# Fitting a nanobody to a polar site on a DUF3630 protein

How do you hold on to a surface that water already suits very well? Our site, on a DUF3630 family protein from Bacteroidota, presents glutamates, asparagines and glutamines, with some hydrophobic side chains among them. A binder that covers those polar groups has to make up for the water it displaces.

Here is the target: MNLTLRNDYGCIEAIIDENCGFDKFYGVAGLLTDKLNVNFTNKIDDSNTSYWDFVFNGQKLTLHYSIYNGVSILPVRSKGAMAENNEAVKQLARVLENHLQ

And here is the starting nanobody: QVQLVETGGGLVQPGGSLRLSCTASGFTSGITYMRWVRQAPGKGLEWLSGINVPLGITTYADSVKGRFTISRDNAKNTLYLQMNSLQPDDTAVYFCAAFVKIRLPGGRRSVIYEYWGQGTQVTVSS

Predicted structure:
């Protein structure tokens, strides 16, 4: 499975699934926890969206779900890309491609 | 607690090479990521390179790709930065940083702490 990377004003977002329900979000969260030993913090959930923060390569990222946009990973509150944030997202995307169907 | 000590800085001519070392001591079992960052005179911090410790995967800023190589000796808890083809604009204080996952009291939660060394000066000048 190849993940799409979206550049939004210099910030890289890894698109995991654009047409899915919350079950995909929880599945990806499980992979991050089980395979990459990620710990989620600052969990924000409402009826239509979720944001679960975590650290990868020292960078604060979030696992995001929206009923309109699906599941993705992006840096937490970045104004313009920091190279280190973007490389962390890209590397995580490549690792996840090996574990997603 | 983790302590980081950088060594290997100094004066070098343009086109020269240096190898920086960063030795970690203390509670090192939770290191998840290590990186090199520099600060040129009058400038902000610039990330150069990092290594994901459990995965062994390295990353580089575009400005140093092909010239700098990060590596780590796990047995010695030492991070290296091999710097080749140095130019005057590489003059800076070079810092090592590490991210360490530490379990909180009670054992159910962990936090990530960032530790920094004091830096080592690299000067590239004729």
């Amino acid at each position: 499975m190849n993940l799409t990377l979206r550049n939004d004003y210099g910030c890289i977002e890894a698109i995991i699934d654009e047409n899915c329900g919350f079950d995909k979000f929880y599945g990806v969260a499980g992979l991050l926890t089980d395979k990459l030993n990620v710990n989620f913090t600052n969990k924000i959930d409402d009826s239509n969206t979720s944001y679960w923060d975590f650290v990868f390569n020292g960078q604060k990222l979030t696992l995001h779900y929206s009923i309109y946009n699906g599941v993705s990973i992006l840096p937490v509150r970045s104004k313009g890309a920091m190279a280190e944030n973007n490389e962390a997202v890209k590397q995580l995307a490549r690792v996840l491609e090996n574990h997603l169907q | 607690q983790v302590q980081l000590v950088e060594t290997g800085g100094g004066l070098v001519q343009p086109g020269g090479s240096l190898r920086l070392s960063c030795t970690a001591s203390g509670f090192t079992s939770g290191i998840t990521y290590m990186r090199w960052v520099r600060q040129a005179p009058g400038k902000g911090l610039e990330w150069l390179s990092g290594i994901n410790v459990p995965l062994g995967i390295t990353t580089y800023a575009d400005s140093v790709k092909g010239r700098f190589t990060i590596s780590r000796d796990n047995a010695k808890n030492t991070l290296y930065l091999q710097m080749n083809s140095l130019q005057p604009d590489d003059t800076a204080v070079y810092f090592c940083a590490a991210f360490v996952k530490i379990r909180l009291p009670g054992g159910r939660r962990s936090v990530i702490y960032e530790y920094w060394g004091q830096g080592t000066q690299v000067t590239v000048s004729s």

Numbering runs sequentially along each chain, without an antibody scheme. Every structure and binding effect here is predicted by computation, and none is measured. We compare each trial with the best design so far, which I call the parent sequence.

## 1. T58S+T59N

We begin in the binder's CDR2, where T58 grazes target Q91 and T59 rests against target E87, both helical residues. The modelled interface improves, and the pair enters the parent sequence. S58 and N59 touch the same partners as before, so the contacts do not explain the gain, and we cannot credit either replacement alone.

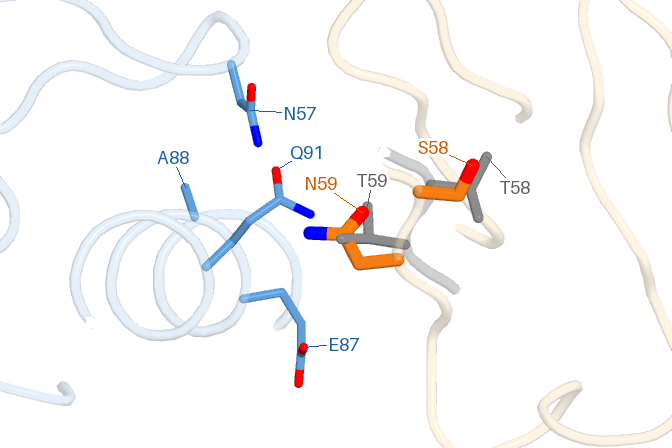
T58S+T59N is shown with target N57, E87, A88 and Q91, with old side chains in gray, new ones in orange and target residues in blue. These views use one predicted model apiece and draw its polar contacts as dashes; the discussion ignores those that don't recur across predictions.

## 2. S58T+I112V

Binder S58 lightly touches target Q91, while I112 in CDR3 lies against target V55. Predicted affinity decreases sharply, and the nanobody has no reliable placement. The starting design accommodates T58, so I suspect I112V, which shortens a hydrophobic contact, although this trial does not isolate it.

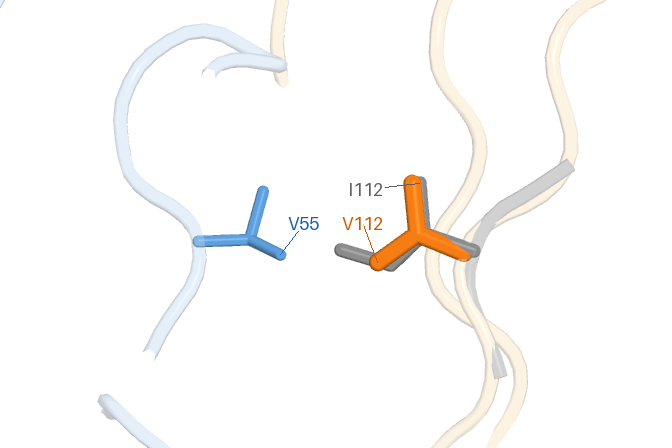
I112V is shown beside target V55.

## 3. R35K+F99S

R35 in the binder's CDR1 forms a salt bridge with target E84, and F99 in CDR3 covers target G58. This pair is predicted to be very harmful, leaving no convincing bound arrangement. Lysine keeps the charge but lacks arginine's reach and forked hydrogen bonding, while serine gives up a ring that can lie against glycine's exposed backbone. Either loss could be responsible.

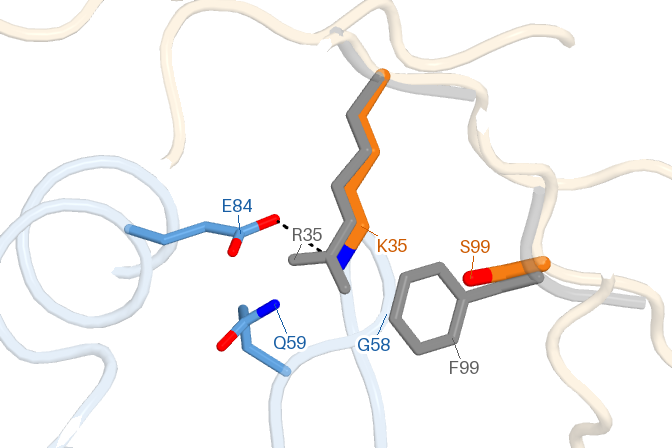
R35K+F99S appears with target G58, Q59 and E84.

## 4. Y33A+N59G

Binder Y33, in CDR1, sits against target N57 and E84 and hydrogen bonds to the latter. Binder N59 meets target E87. The modelled interface deteriorates severely, and its geometry becomes uncertain. Removing the ring and hydroxyl probably costs both packing and a hydrogen bond, but glycine may also loosen CDR2.

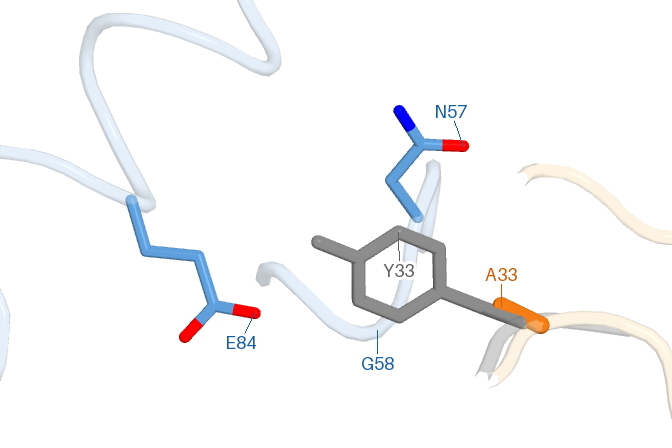
Y33A is laid onto the parent's pose, with target N57, G58 and E84.

## 5. N52R

In CDR2, binder N52 touches target N57 and makes a hydrogen bond with it. Arginine is predicted to impair binding greatly, and no dependable complex emerges. It can donate hydrogen bonds too, but is probably too long for a position where a short amide already reaches its partner.

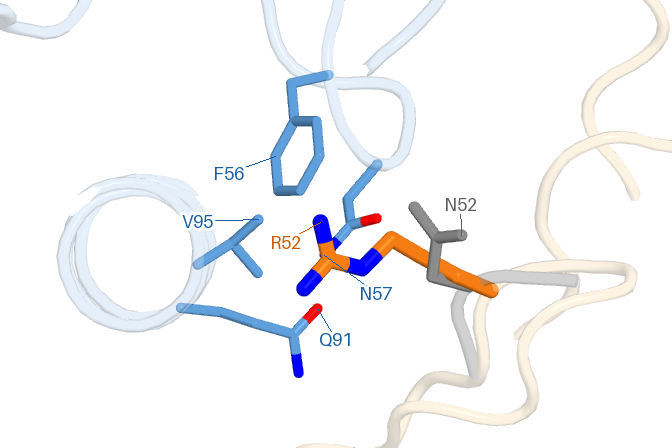
N52R is overlaid on the parent's pose, near target F56, N57, Q91 and V95.

## 6. N59T+R109S

Binder N59 leans on target E87, whereas R109 in CDR3 has no lasting contact with the target. Predicted affinity increases, and we carry both replacements forward. The restored T59 still meets E87, and S109 finds no steady partner. These contacts offer no clear explanation, nor do they tell us which replacement matters.

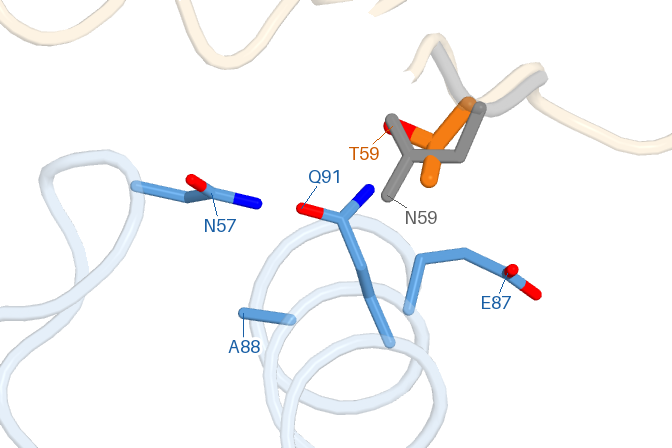
N59T is shown with target N57, E87, A88 and Q91.

## 7. Y33R+K101R

We return to binder Y33, with its contacts to target N57 and E84. K101, in CDR3, hydrogen bonds to target N39 and the backbone of target N37. Together the arginines are predicted to be highly harmful, and the binder cannot be placed with confidence. A positive charge near E84 sounds attractive, but arginine may reproduce neither tyrosine's packing nor the fit of lysine's compact tip.

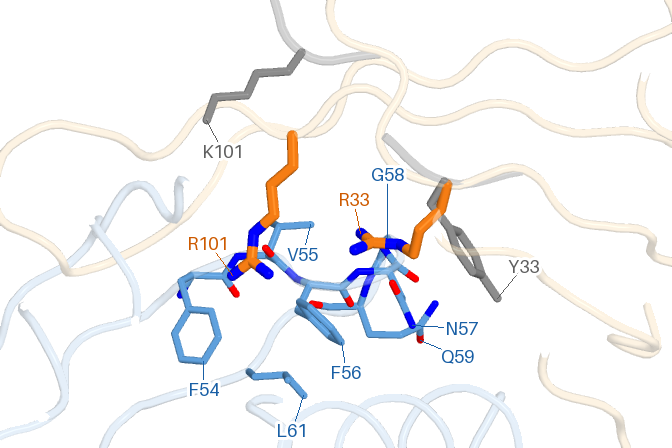
Y33R+K101R is laid onto the parent's pose, with target residues including V55, F56, N57 and G58.

## 8. F99V+K101H

Both positions belong to the binder's CDR3: F99 lies over target G58, and K101 bonds to target N37 and N39. The modelled interface deteriorates. V99 still reaches G58, but H101 makes no consistent contact. Histidine, shorter and usually neutral, probably cannot replace lysine's hydrogen bonds, though the smaller side chain at 99 may contribute.

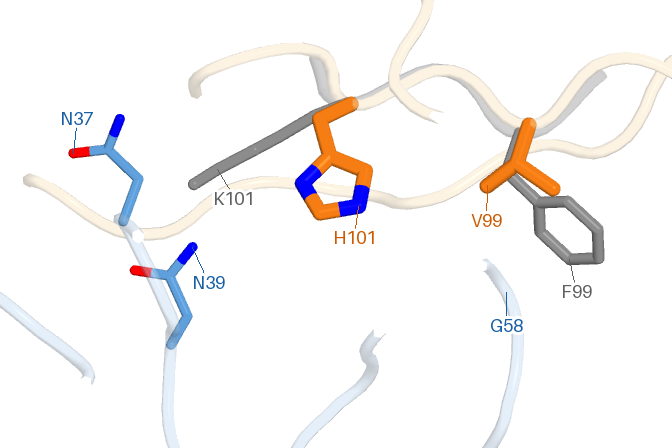
F99V+K101H appears with target N37, N39 and G58.

## 9. R35I

Now we change only binder R35, which presses against target E84 and pairs with its charge. Predicted affinity decreases steeply, with no trustworthy bound structure. Isoleucine offers the carboxylate neither a countercharge nor a hydrogen bond, which suggests that the salt bridge matters.

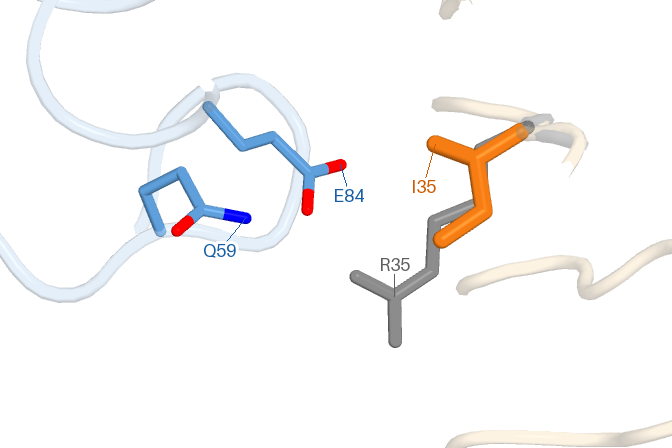
R35I is overlaid on the parent's pose, beside target Q59 and E84.

## 10. R35P

The same arginine, the partner of target E84, becomes proline. This is predicted to impair binding severely, and the complex is left undefined. The salt bridge is again impossible, and proline may also disturb the binder's local backbone.

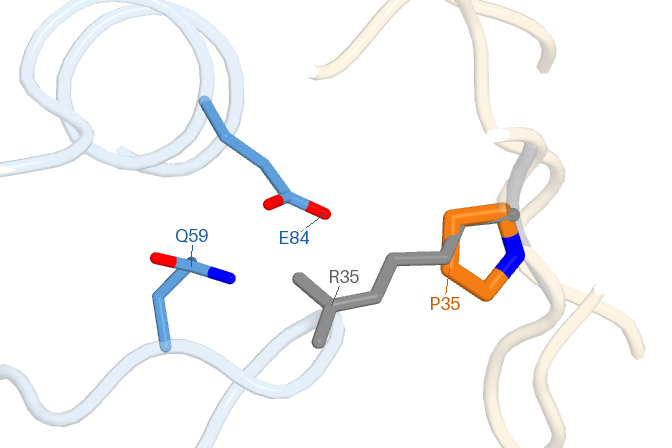
R35P is set onto the parent's pose, with target Q59 and E84.

## 11. T59P

Binder T59 rests against target E87. With proline here, the modelled interface deteriorates drastically, and no credible placement remains. Both threonine and asparagine fit this position, so the likely difficulty is the backbone, where proline restricts rotation and removes a hydrogen bond donor.

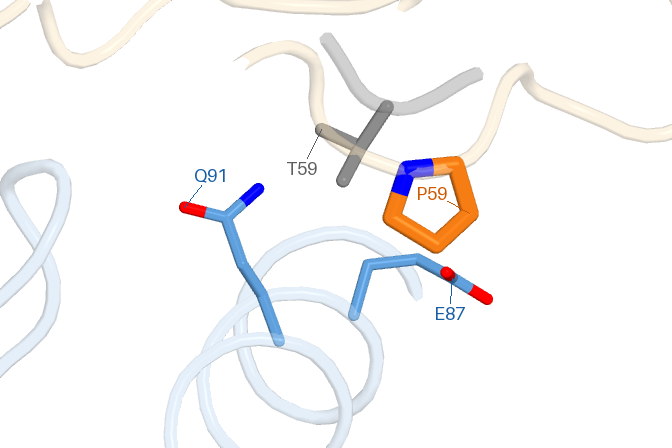
T59P is laid onto the parent's pose, near target E87 and Q91.

## 12. N52I

Binder N52, hydrogen bonded to target N57, becomes a nonpolar residue of similar size. The replacement is predicted to be very harmful, and the binder's position is unresolved. Taken with N52R, this suggests that the position needs compactness and hydrogen bonding together.

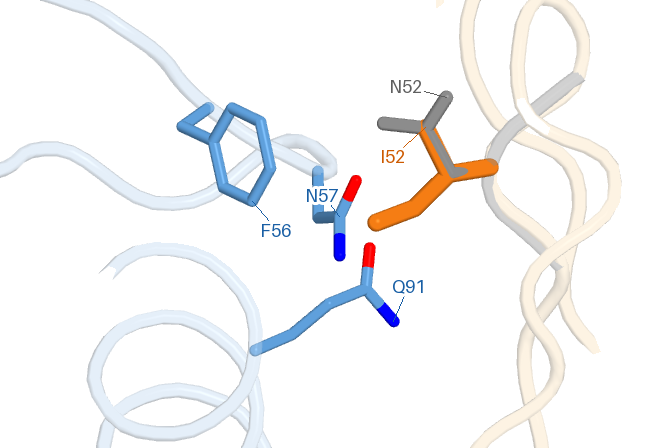
N52I is overlaid on the parent's pose, with target F56, N57 and Q91.

## 13. R35Y+S110T

Binder R35 holds its salt bridge to target E84, and S110 in CDR3 just brushes target N39. We see a large decrease in predicted affinity, without a reliable complex to inspect. Given the single replacements at 35, losing arginine could be enough, and the effect of S110T remains unknown.

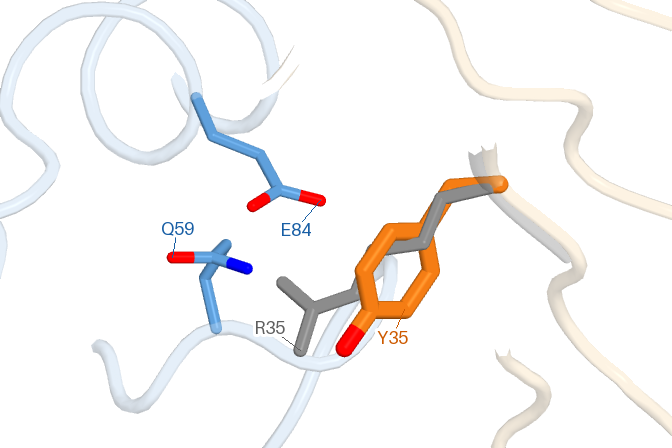
R35Y is set onto the parent's pose, beside target Q59 and E84.

## 14. I57L

In CDR2, binder I57 lies against target Q91. Leucine is predicted to be helpful, and it joins the parent sequence. L57 keeps that contact, and the backbone of binder S58 gains a hydrogen bond to Q91. Moving the side chain's branch away from the backbone may let CDR2 settle against the helix. Binder D62 also comes close to target E87, a meeting of like charges that is apparently tolerated.

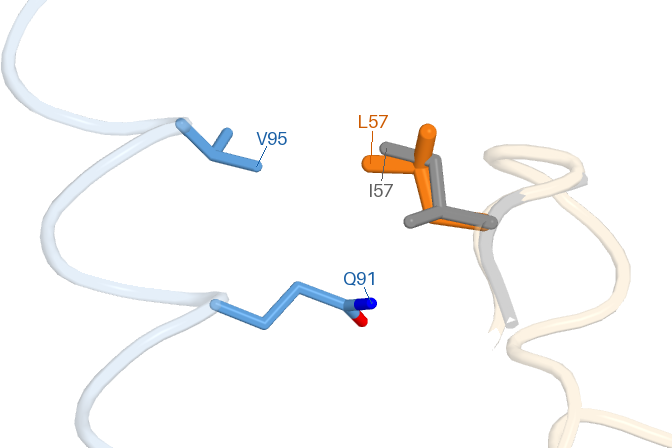
I57L is shown with target Q91 and V95.

## 15. Y33S+L55W

Binder Y33 engages target N57 and E84, while L55 in CDR2 nestles against target L36 and F56. The pair is predicted to impair binding heavily, and no clear bound arrangement survives. Serine's hydroxyl probably falls short of E84, and tryptophan may crowd the hydrophobic patch. We cannot separate the two effects.

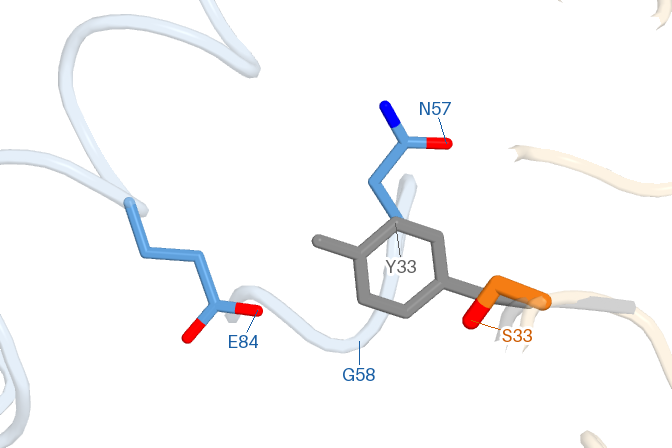
Y33S is laid onto the parent's pose, with target N57, G58 and E84.

## 16. S110R

Binder S110 makes only glancing contact with target N39. With arginine, predicted affinity decreases sharply. R110 skims target N37 and N39, and binder D62 is no longer close to target E87. Those small shifts do not account for so large an effect, although added bulk and charge beside the target residues that binder K101 engages might be unwelcome.

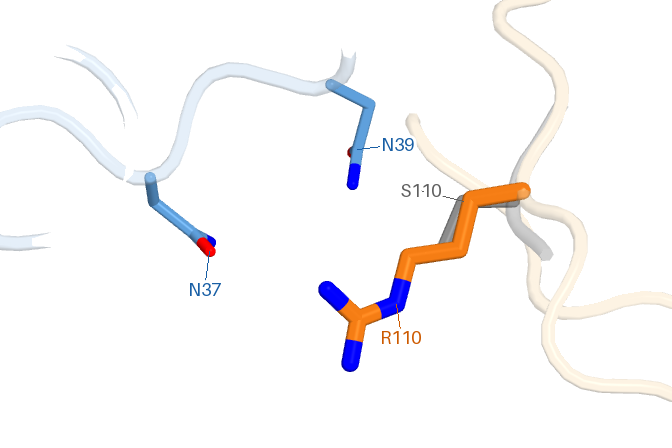
S110R appears beside target N37 and N39.

## 17. L57V+S110D

Binder L57 sits against target Q91, and binder S110 grazes target N39. The modelled interface deteriorates, so the parent sequence stays. V57 still touches Q91 and D110 makes fuller contact with N39, but Q91 loses its hydrogen bond to binder S58 and its contact with binder T59. Binder D62 also leaves the vicinity of target E87. Valine branches near the backbone, as isoleucine does, so it may undo leucine's fit, though aspartate could share the blame.

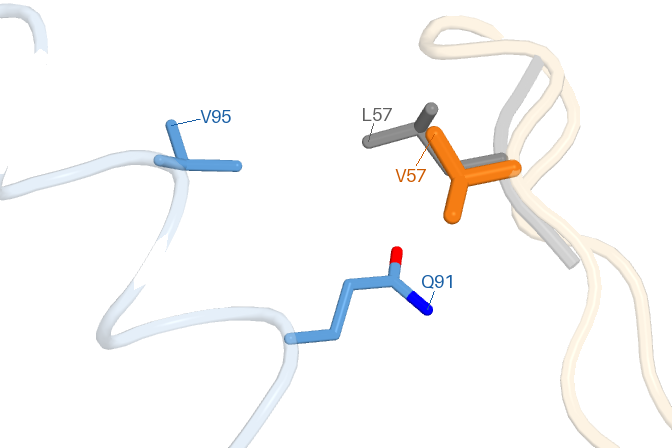
L57V is shown with target Q91 and V95.

## What this target asks of a binder

The best design overall comes from trial 14: QVQLVETGGGLVQPGGSLRLSCTASGFTSGITYMRWVRQAPGKGLEWLSGINVPLGLSTYADSVKGRFTISRDNAKNTLYLQMNSLQPDDTAVYFCAAFVKIRLPGGRSSVIYEYWGQGTQVTVSS

It differs from the start by I57L+T58S+R109S. Its modelled interface is greatly improved and is predicted with confidence.

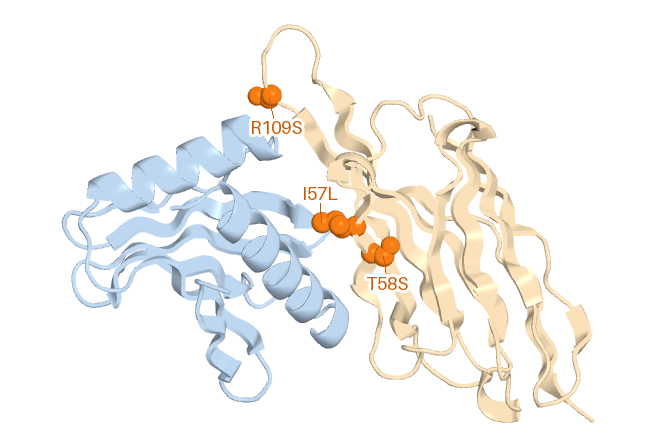
The whole final complex is shown with the target in pale blue, the binder in pale orange and side chains that differ from the start as orange spheres.

So what do the predictions favor? First, they favor surrounding target E84 with partners: an arginine at binder position 35 for the salt bridge, and the aromatic hydrogen bond donors Y33 and W47. Single replacements support R35. Y33 changes only alongside other residues, and the framework residue W47 is never varied.

Next, they favor closely matched polar groups, with a short amide at binder position 52 for target N57 and, on evidence from paired replacements, lysine at 101 for target N37 and N39. Along the helix, leucine at binder position 57, followed by serine and threonine, suits target Q91 and E87. Hydrophobic contacts complete the modelled site: binder L55 meets target L36 and F56, binder F99 covers target G58, and binder I112 meets target V55, though none is tested alone.

Finally, the predictions argue against losing R35, putting a long or nonpolar side chain at 52, or placing proline at 59 or arginine at 110. They also lean against branching near the backbone at 57. On this surface, they favor side chains whose reach and shape match their partners as closely as their chemistry does.